The starting design is a 65-residue minibinder with three helices, set against a GNAT family N-acetyltransferase from Alphaproteobacteria.

Target sequence: MTSALTFRLPTPDDAELLLTWRRLPEIAEQSFSEVPDDIDRQRAWIDRSNARTDYVHRIIQVDGIDVGYGSVTITQVDWKIGTIGVYMGDRRGRTGIGALNFAPMLNHCFHTLGLRKLVNQVFSSNDRVLKGQTMLGYRHVGVLREHAVKNGEVKDVHLFEMLAADWAAVRHRFGIFYDMDGRMVGDV

Starting binder: MSDLDFLIELGVFMFNVDGEFPEEELKEITRAALPEIPELNDKGEPMTNFDKAIFIYEYLKKLKQ

The predicted pose of the binder on its target:
């Protein structure tokens, strides 16, 4: 029984889909940014994002079905440090092979983009992502206490980091060696 | 953590998305089911950890649906 995990580039025609997902309460609650309900702004944002050299983003697909969105921001270009963001609008993106979307993304970060390090921030309320970070081999750096204010509520933020060597040490356990473009990268 | 323990953790992670079931119960069920894992995948090659984790996920899905 084989399912396919694939990634495609967003276009402005995806603006409504992405806006709908970002405004789902369960996604919005765990997001660090706010997105206005303005489809023209979303279309323009997609165009600008596609033109960036420090930002890579994809719609995540399971068996050809659009299930989520993933991005890599190169936050320190000269230092080759980035951060990953993911949200899933469809439950199929959170179960089975969909739950392994991080592996092609990490392969892309460390092999295709050549990043040295990733640094991620996760709200304390985001239990599944917190659990996933440690399973993937991220090091828990600590907790930024009372760091964010979201909808009038003060929130703690967990800080995680991963070096290229950390991913290299664990990627064989997941058995996924392709990047977000479907290319086999690194040693198999 | 042993490779076997990691496999159990991964399979349960892929299944227990909403935290709907007690995690330790799922792990115990999974441990009992490990002998059911095939020796070969669909390509006729030895099961990778990924193949085994998918098997565990499907096993739990069938059992809990």
């Amino acid at each position: 029984m084989t399912s396919a995990l694939t990634f495609r580039l967003p276009t402005p025609d995806d603006a409504e889909l992405l806006l709908t997902w970002r405004r789902l309460p369960e996604i919005a609650e765990q997001s660090f940014s706010e997105v206005p309900d303005d489809i023209d702004r979303q279309r323009a944002w997609i165009d600008r994002s596609n033109a960036r050299t420090d930002y890579v983003h994809r719609i995540i697909q399971v068996d050809g079905i659009d299930v989520g969105y993933g991005s890599v921001t190169i936050t320190q270009v000269d230092w080759k440090i980035g951060t990953i963001g993911v949200y899933m609008g469809d439950r199929r993106g959170r179960t089975g092979i969909g739950a392994l979307n991080f592996a092609p993304m990490l392969n892309h970060c460390f092999h295709t983009l050549g990043l040295r390090k990733l640094v991620n921030q996760v709200f304390s309320s985001n239990d599944r992502v917190l659990k996933g970070q440690t399973m993937l081999g991220y090091r828990h750096v600590g907790v930024l206490r009372e760091h964010a204010v979201k909808n009038g509520e003060v929130k703690d933020v967990h800080l995680f980091e991963m070096l290229a060597a950390d991913w290299a040490a664990v990627r064989h356990r997941f058995g996924i060696f392709y990047d977000m473009d479907g290319r086999m990268v690194g040693d198999v | 953590m042993s490779d076997l323990d990691f496999l159990i953790e991964l399979g349960v992670f892929m299944f227990n998305v909403d935290g709907e079931f007690p995690e330790e119960e799922l792990k115990e069920i999974t441990r009992a089911a490990l002998p059911e894992i095939p020796e070969l995948n669909d390509k006729g090659e030895p099961m990778t950890n990924f193949d085994k984790a998918i098997f565990i996920y499907e096993y739990l899905k069938k059992l809990k649906q």

The binder's first and third helices cover a largely nonpolar target patch that includes Leu100, Met135 and Phe174. Around it, binder Asp3, Asp18 and Glu23 form salt bridges with target Arg173, Arg91 and Lys131, respectively. All structures and binding effects here are computed, not measured, and may be mistaken. Each trial makes substitutions in the working design, the best binder so far, and is compared with it.

Q: What does D18E+E23D+Y57H do?

A: It is expected to hurt, so the starting design stays. The acid swaps keep their charge but alter their reach toward target Arg91 and Lys131, while histidine offers less surface than the tyrosine lying against target Thr95 and Gly96. The variant has no reliable modelled placement, so its contacts are unknown.

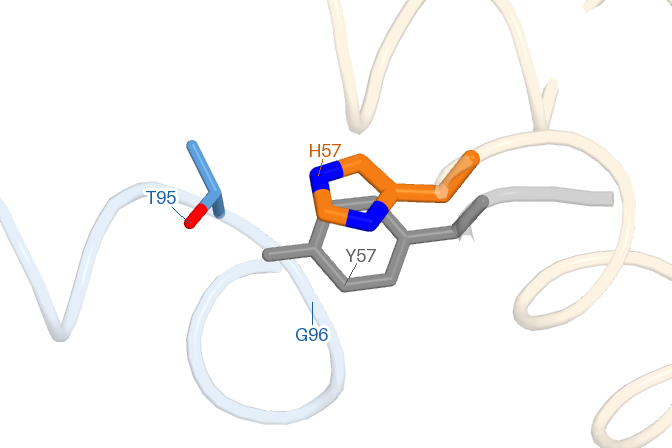
Y57H beside target Thr95 and Gly96, with the old side chain gray, the new one orange and target residues blue. The close-ups each come from a single predicted structure, whose polar contacts are dashed; the text goes by what most predictions agree on, which may be fewer bonds.

Q: How does E9K+E23D fare?

A: Computed binding goes down, and the pair is dropped. Binder Glu9 only grazes target Met135, but lysine adds positive charge near an arginine-rich surface, and Asp23 may fall short of target Lys131. Both ideas are inferences, since the complex is not modelled with confidence.

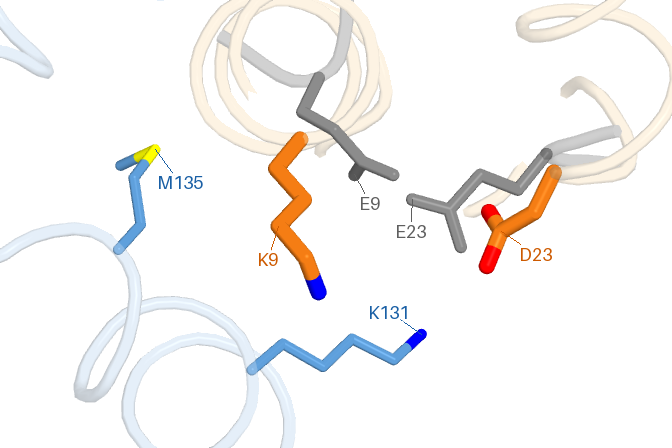
E9K and E23D with target Lys131 and Met135.

Q: What happens with F13L+F50L?

A: This is computed to be strongly favorable and becomes the working design. In the first helix, Phe13 lay against target Arg128, Lys131, Gly132 and Met135, with a backbone hydrogen bond to Arg128; Leu13 meets target Phe102 instead. In the third, Leu50 keeps target Leu100 but gives up Ile97, Gly175 and Ile176.

Binder Glu9 and Leu10 now reach target Met135, and Phe15 reaches Gly96, although Tyr57 loses its contacts. The smaller side chains may let the helices settle better, but neither can be credited alone.

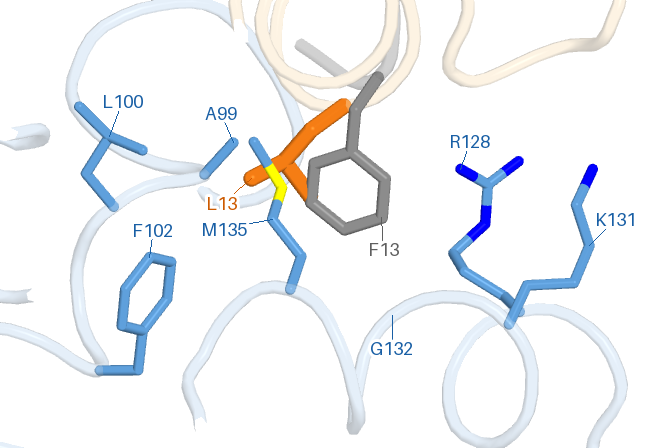
F13L among target Leu100, Phe102, Arg128, Lys131 and Met135.

Q: And L10A+L34I+A53L?

A: The set is expected to help and is carried forward. Ala10 surrenders leucine's contact with target Phe174 and scarcely brushes Met135, while Leu53 reaches Phe174 from the third helix, where alanine had no lasting contact. Position 34 stays off the interface.

Binder Asp18 and Glu20 gain salt bridges to target Arg128 and Arg91, respectively, and Asn49 moves its hydrogen bond to the backbone of target His172. Phe174 may be better covered from position 53 than from position 10.

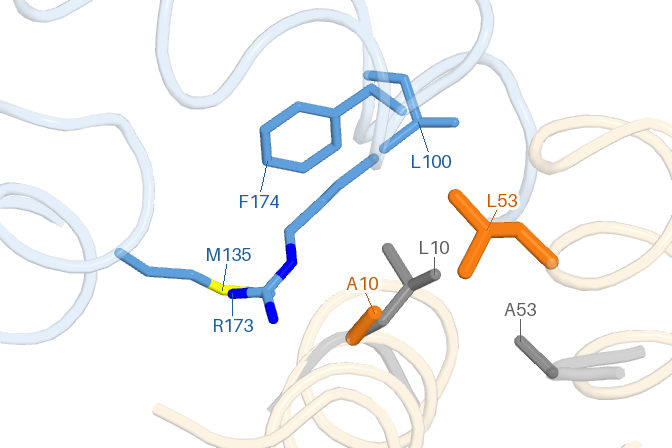
L10A and A53L near target Met135 and Phe174.

Q: Where does F6W+V17A lead?

A: Computed binding falls, so the working design stands. Trp6 meets the same target residues as phenylalanine: Met135, Arg173 and Phe174. Ala17 retains target Arg94 and a backbone hydrogen bond to Arg128 but loses Thr95, and binder Met1 loses its bond to Arg173. The bigger ring apparently adds little to offset these losses.

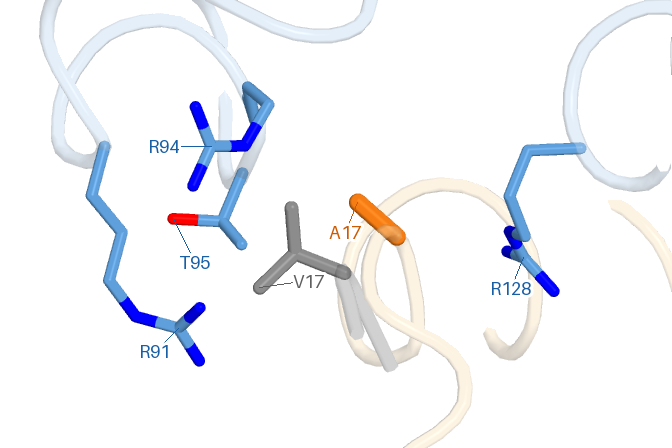
V17A with target Arg94, Thr95 and Arg128.

Q: What comes of M14F+V17P+E23D?

A: It is expected to hurt badly and is rejected. Binder Met14 rests on target Gly96 and Leu100 and makes a backbone hydrogen bond with Gly96. Phe14 abandons these for target Phe102, Met135, Leu136 and Phe174.

Pro17 preserves valine's contacts, but Asp23 loses target Lys131, and binder Asp18 loses Arg128. New contacts, including a hydrogen bond from binder Tyr57 to target Thr95, seem not to compensate.

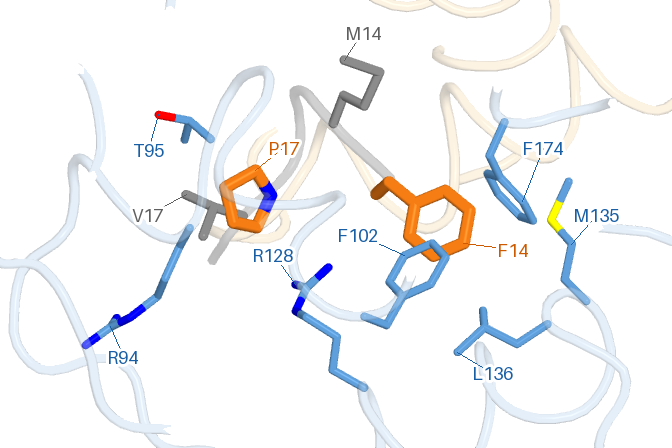
M14F and V17P with target Arg94, Thr95, Phe102, Met135 and Phe174.

Q: What is the effect of A10F+L13I?

A: The pair is computed to be highly unfavorable and is left behind. Phe10 reaches target Leu100, Phe102, Met135 and Phe174, while Ile13 keeps only a light touch on Met135, one of several that leucine made. The added contacts do not explain the result. Possibly the ring crowds the patch, or isoleucine, branched close to the backbone, suits the helix less well.

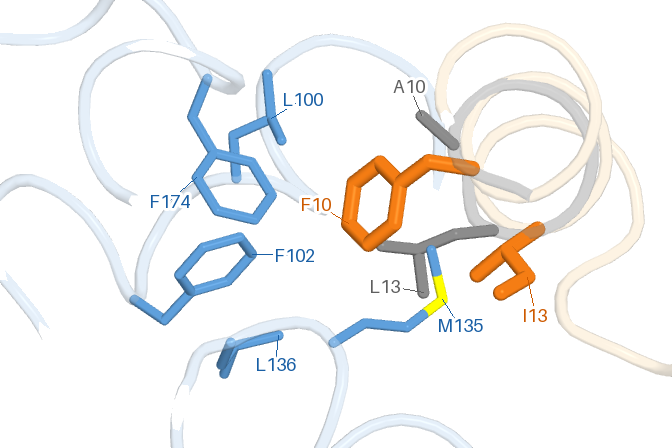
A10F and L13I facing target Leu100, Phe102, Met135 and Phe174.

Q: How about A10E+D18E+L53N?

A: Computed binding drops sharply, and nothing is kept. No dependable binding position emerges. Glu10 and Asn53 would bring polar groups to target Met135 and Phe174, where burial is probably costly. Glu18 also lengthens an acid that by now pairs with target Arg91, Arg94 and Arg128.

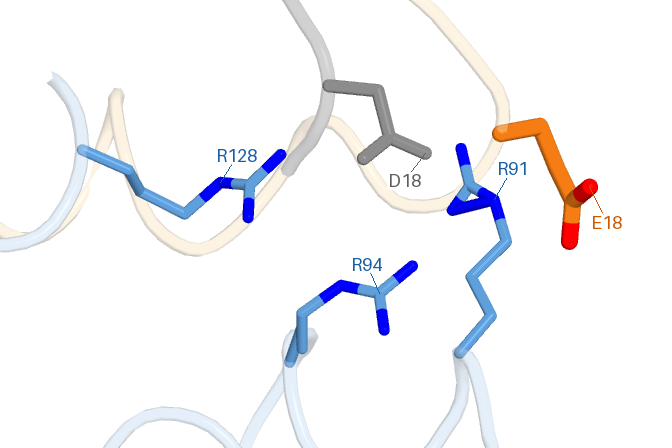
D18E, laid onto the earlier design's pose, with target Arg91, Arg94 and Arg128.

Q: What does F6V+E23D+L50P bring?

A: It is expected to hurt a great deal and is discarded, with the variant's placement left uncertain. Valine removes the ring covering target Met135, Arg173 and Phe174, and aspartate shortens the partner of Lys131. Proline may distort the third helix where Leu50, in the working design, meets target Gly175 and Ile176.

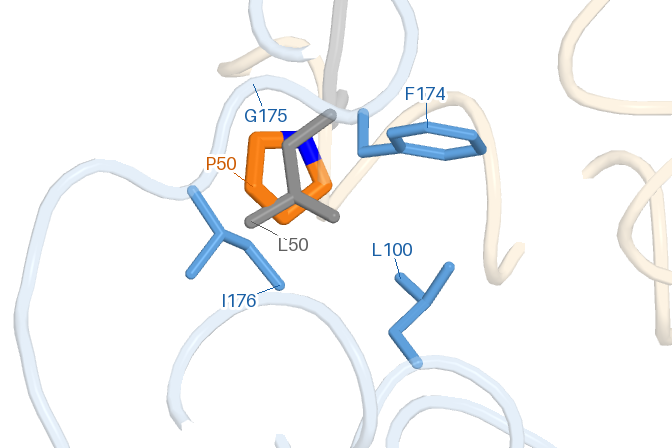
L50P near target Phe174, Gly175 and Ile176.

Q: What follows from N16D+V17T+I29L?

A: Computed binding goes up, making this the working design. Val17 leaned on target Arg94 and Thr95 and bonded to Arg128 through its backbone. Thr17, similar in size but bearing a hydroxyl, both rests against Arg128 and hydrogen-bonds to it.

Asp16 lightly touches target Arg91 and Thr95, where asparagine had no stable contact, and position 29 remains away from the target. A more polar, acidic loop plausibly suits these arginines, though the individual contributions are not separated.

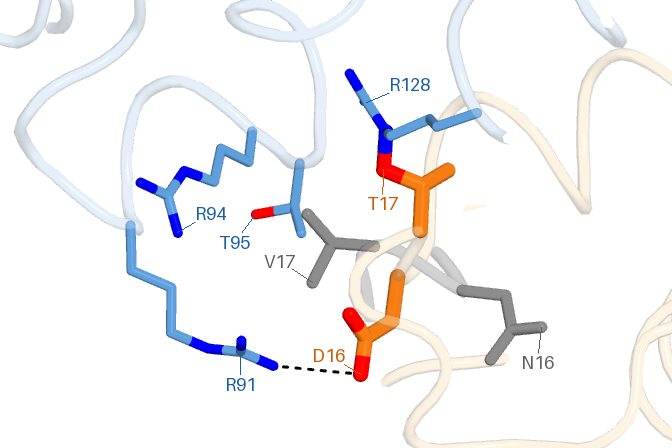
V17T and N16D with target Arg91, Arg94, Thr95 and Arg128.

Q: How does F6K+D16S turn out?

A: It is computed to be very unfavorable and is not adopted. The model cannot place the variant reliably. Lys6 would trade an aromatic contact with target Met135 and Phe174 for a positive charge beside Arg173, while Ser16 removes a negative charge near Arg91.

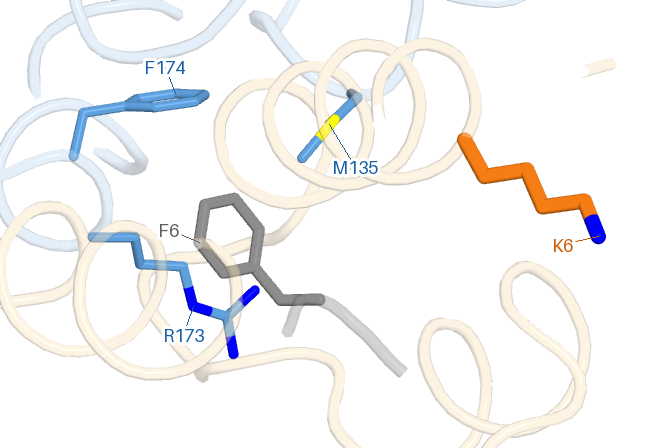
F6K, laid onto the earlier design's pose, with target Met135, Arg173 and Phe174.

Q: What about L13I+M14G+L53N?

A: Computed binding falls steeply, and the working design is unchanged. With no trustworthy complex, the old contacts are the only guide. Binder Leu13 now sits against target Phe102 and Met135, Met14 against Gly96 and Leu100, and Leu53 against Phe174. Reshaping the first, removing the second side chain and making the third polar probably undermines the nonpolar center.

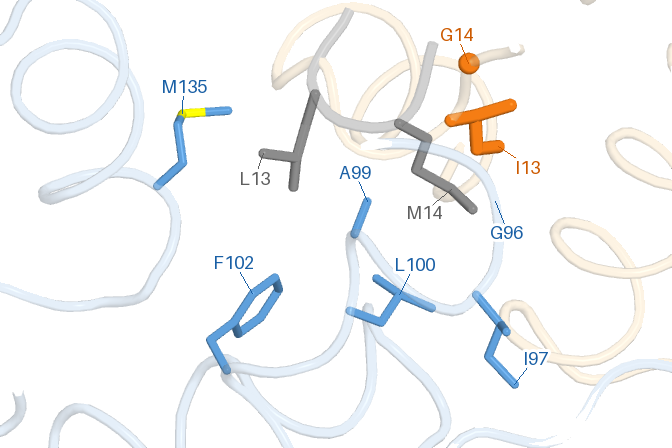
M14G and L13I with target Gly96, Leu100, Phe102 and Met135.

Q: What results from T17Y+L53A?

A: The pair is expected to hurt considerably and is set aside. Tyr17 spreads across target Arg94, Ala99 and Arg128, with a backbone bond to the last, but Ala53 no longer reaches Phe174. Binder Asp3 also loses its salt bridge to target Arg173, and Phe6 and Leu13 come off Met135. Extra contact at the loop seems a poor trade for these losses along the helices.

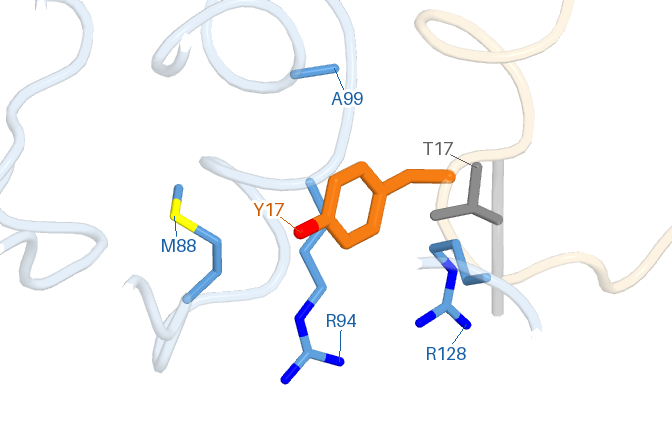
T17Y with target Arg94, Ala99 and Arg128.

Q: And M14L+L53I+I54Y?

A: The combination is computed to be strongly unfavorable and is dropped. Yet the target partners are unchanged: Leu14 keeps Gly96 and Leu100, backbone bond included, Ile53 keeps Phe174, and Tyr54 keeps Ile97. The contacts leave this result unexplained, although side-chain shape or strain within the binder could matter.

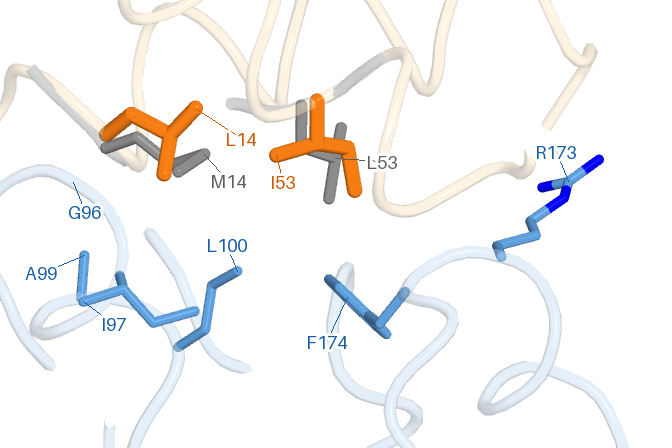
M14L and L53I with target Gly96, Leu100 and Phe174.

Q: What does D3Y+L53V change?

A: Computed binding goes down, so neither substitution is retained. Tyr3 lies against target Arg173 but cannot replace aspartate's salt bridge. Val53, shorter than leucine, only skims target Leu100, Arg173 and Phe174. Both a charge pair and a nonpolar contact appear to suffer.

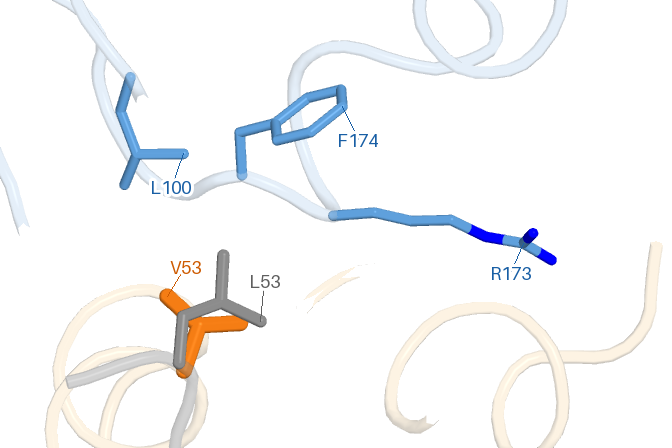
L53V with target Leu100, Arg173 and Phe174.

Q: How does E9A+E20F+L50S perform?

A: It is expected to hurt severely and is rejected; no convincing complex is modelled. Ala9 shortens a side chain touching target Met135, Phe20 cannot form the salt bridge to Arg91, and Ser50 offers little nonpolar surface to Gly175 and Ile176. Any of these could contribute.

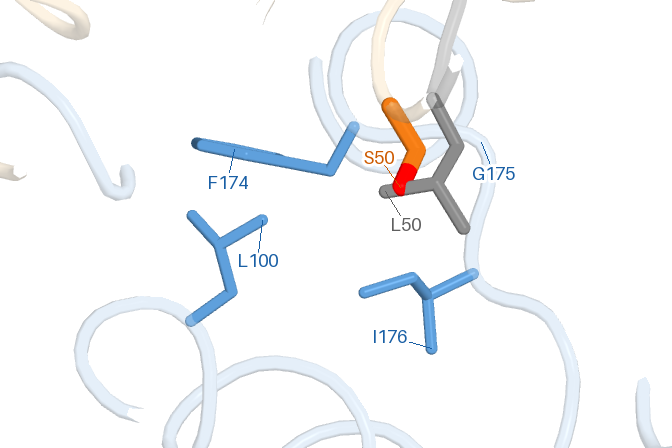
L50S near target Phe174, Gly175 and Ile176.

The best design overall carries F13L+F50L, L10A+L34I+A53L and N16D+V17T+I29L. Its computed binding is far better than the starting design's, and its interface is modelled confidently.

Final binder: MSDLDFLIEAGVLMFDTDGEFPEEELKELTRAAIPEIPELNDKGEPMTNLDKLIFIYEYLKKLKQ

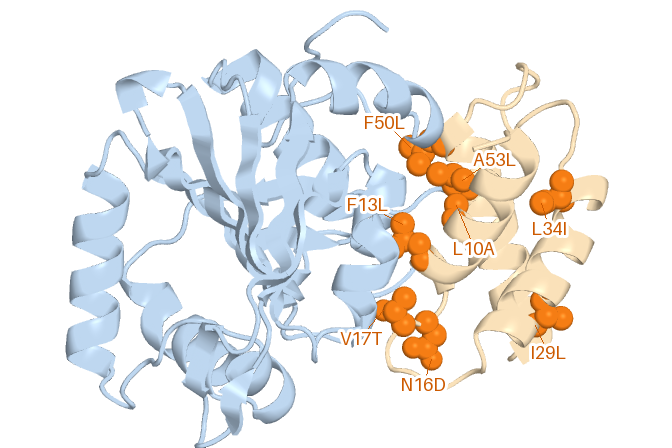
The final complex, with the target pale blue, the binder pale orange and side chains that differ from the start as orange spheres.

For this target, the predictions favor a nonpolar center of carefully matched sizes. Binder Phe6 covers target Met135, Arg173 and Phe174, Leu13 meets Phe102 and Met135, and Met14 lies on Gly96 and Leu100. Along the third helix, Leu50 meets target Gly175 and Ile176, Leu53 covers Phe174, Ile54 touches Ile97, and Tyr57 hydrogen-bonds to Thr95. Position 10 is favored small when leucine occupies 53.

At the rim, the predictions favor acids and hydrogen-bonding groups: binder Asp3 for target Arg173, Asp18 for Arg91 and Arg94, Glu20 for Arg91, Glu23 for Lys131, Thr17 for Arg128, and Asn49 for the His172 backbone.

They argue against added lysines, removing or resizing those acids, polar residues or proline in the center, larger rings at binder positions 10 and 14, and replacing Leu53. Every trial combines substitutions, so these preferences are best read as patterns across combinations.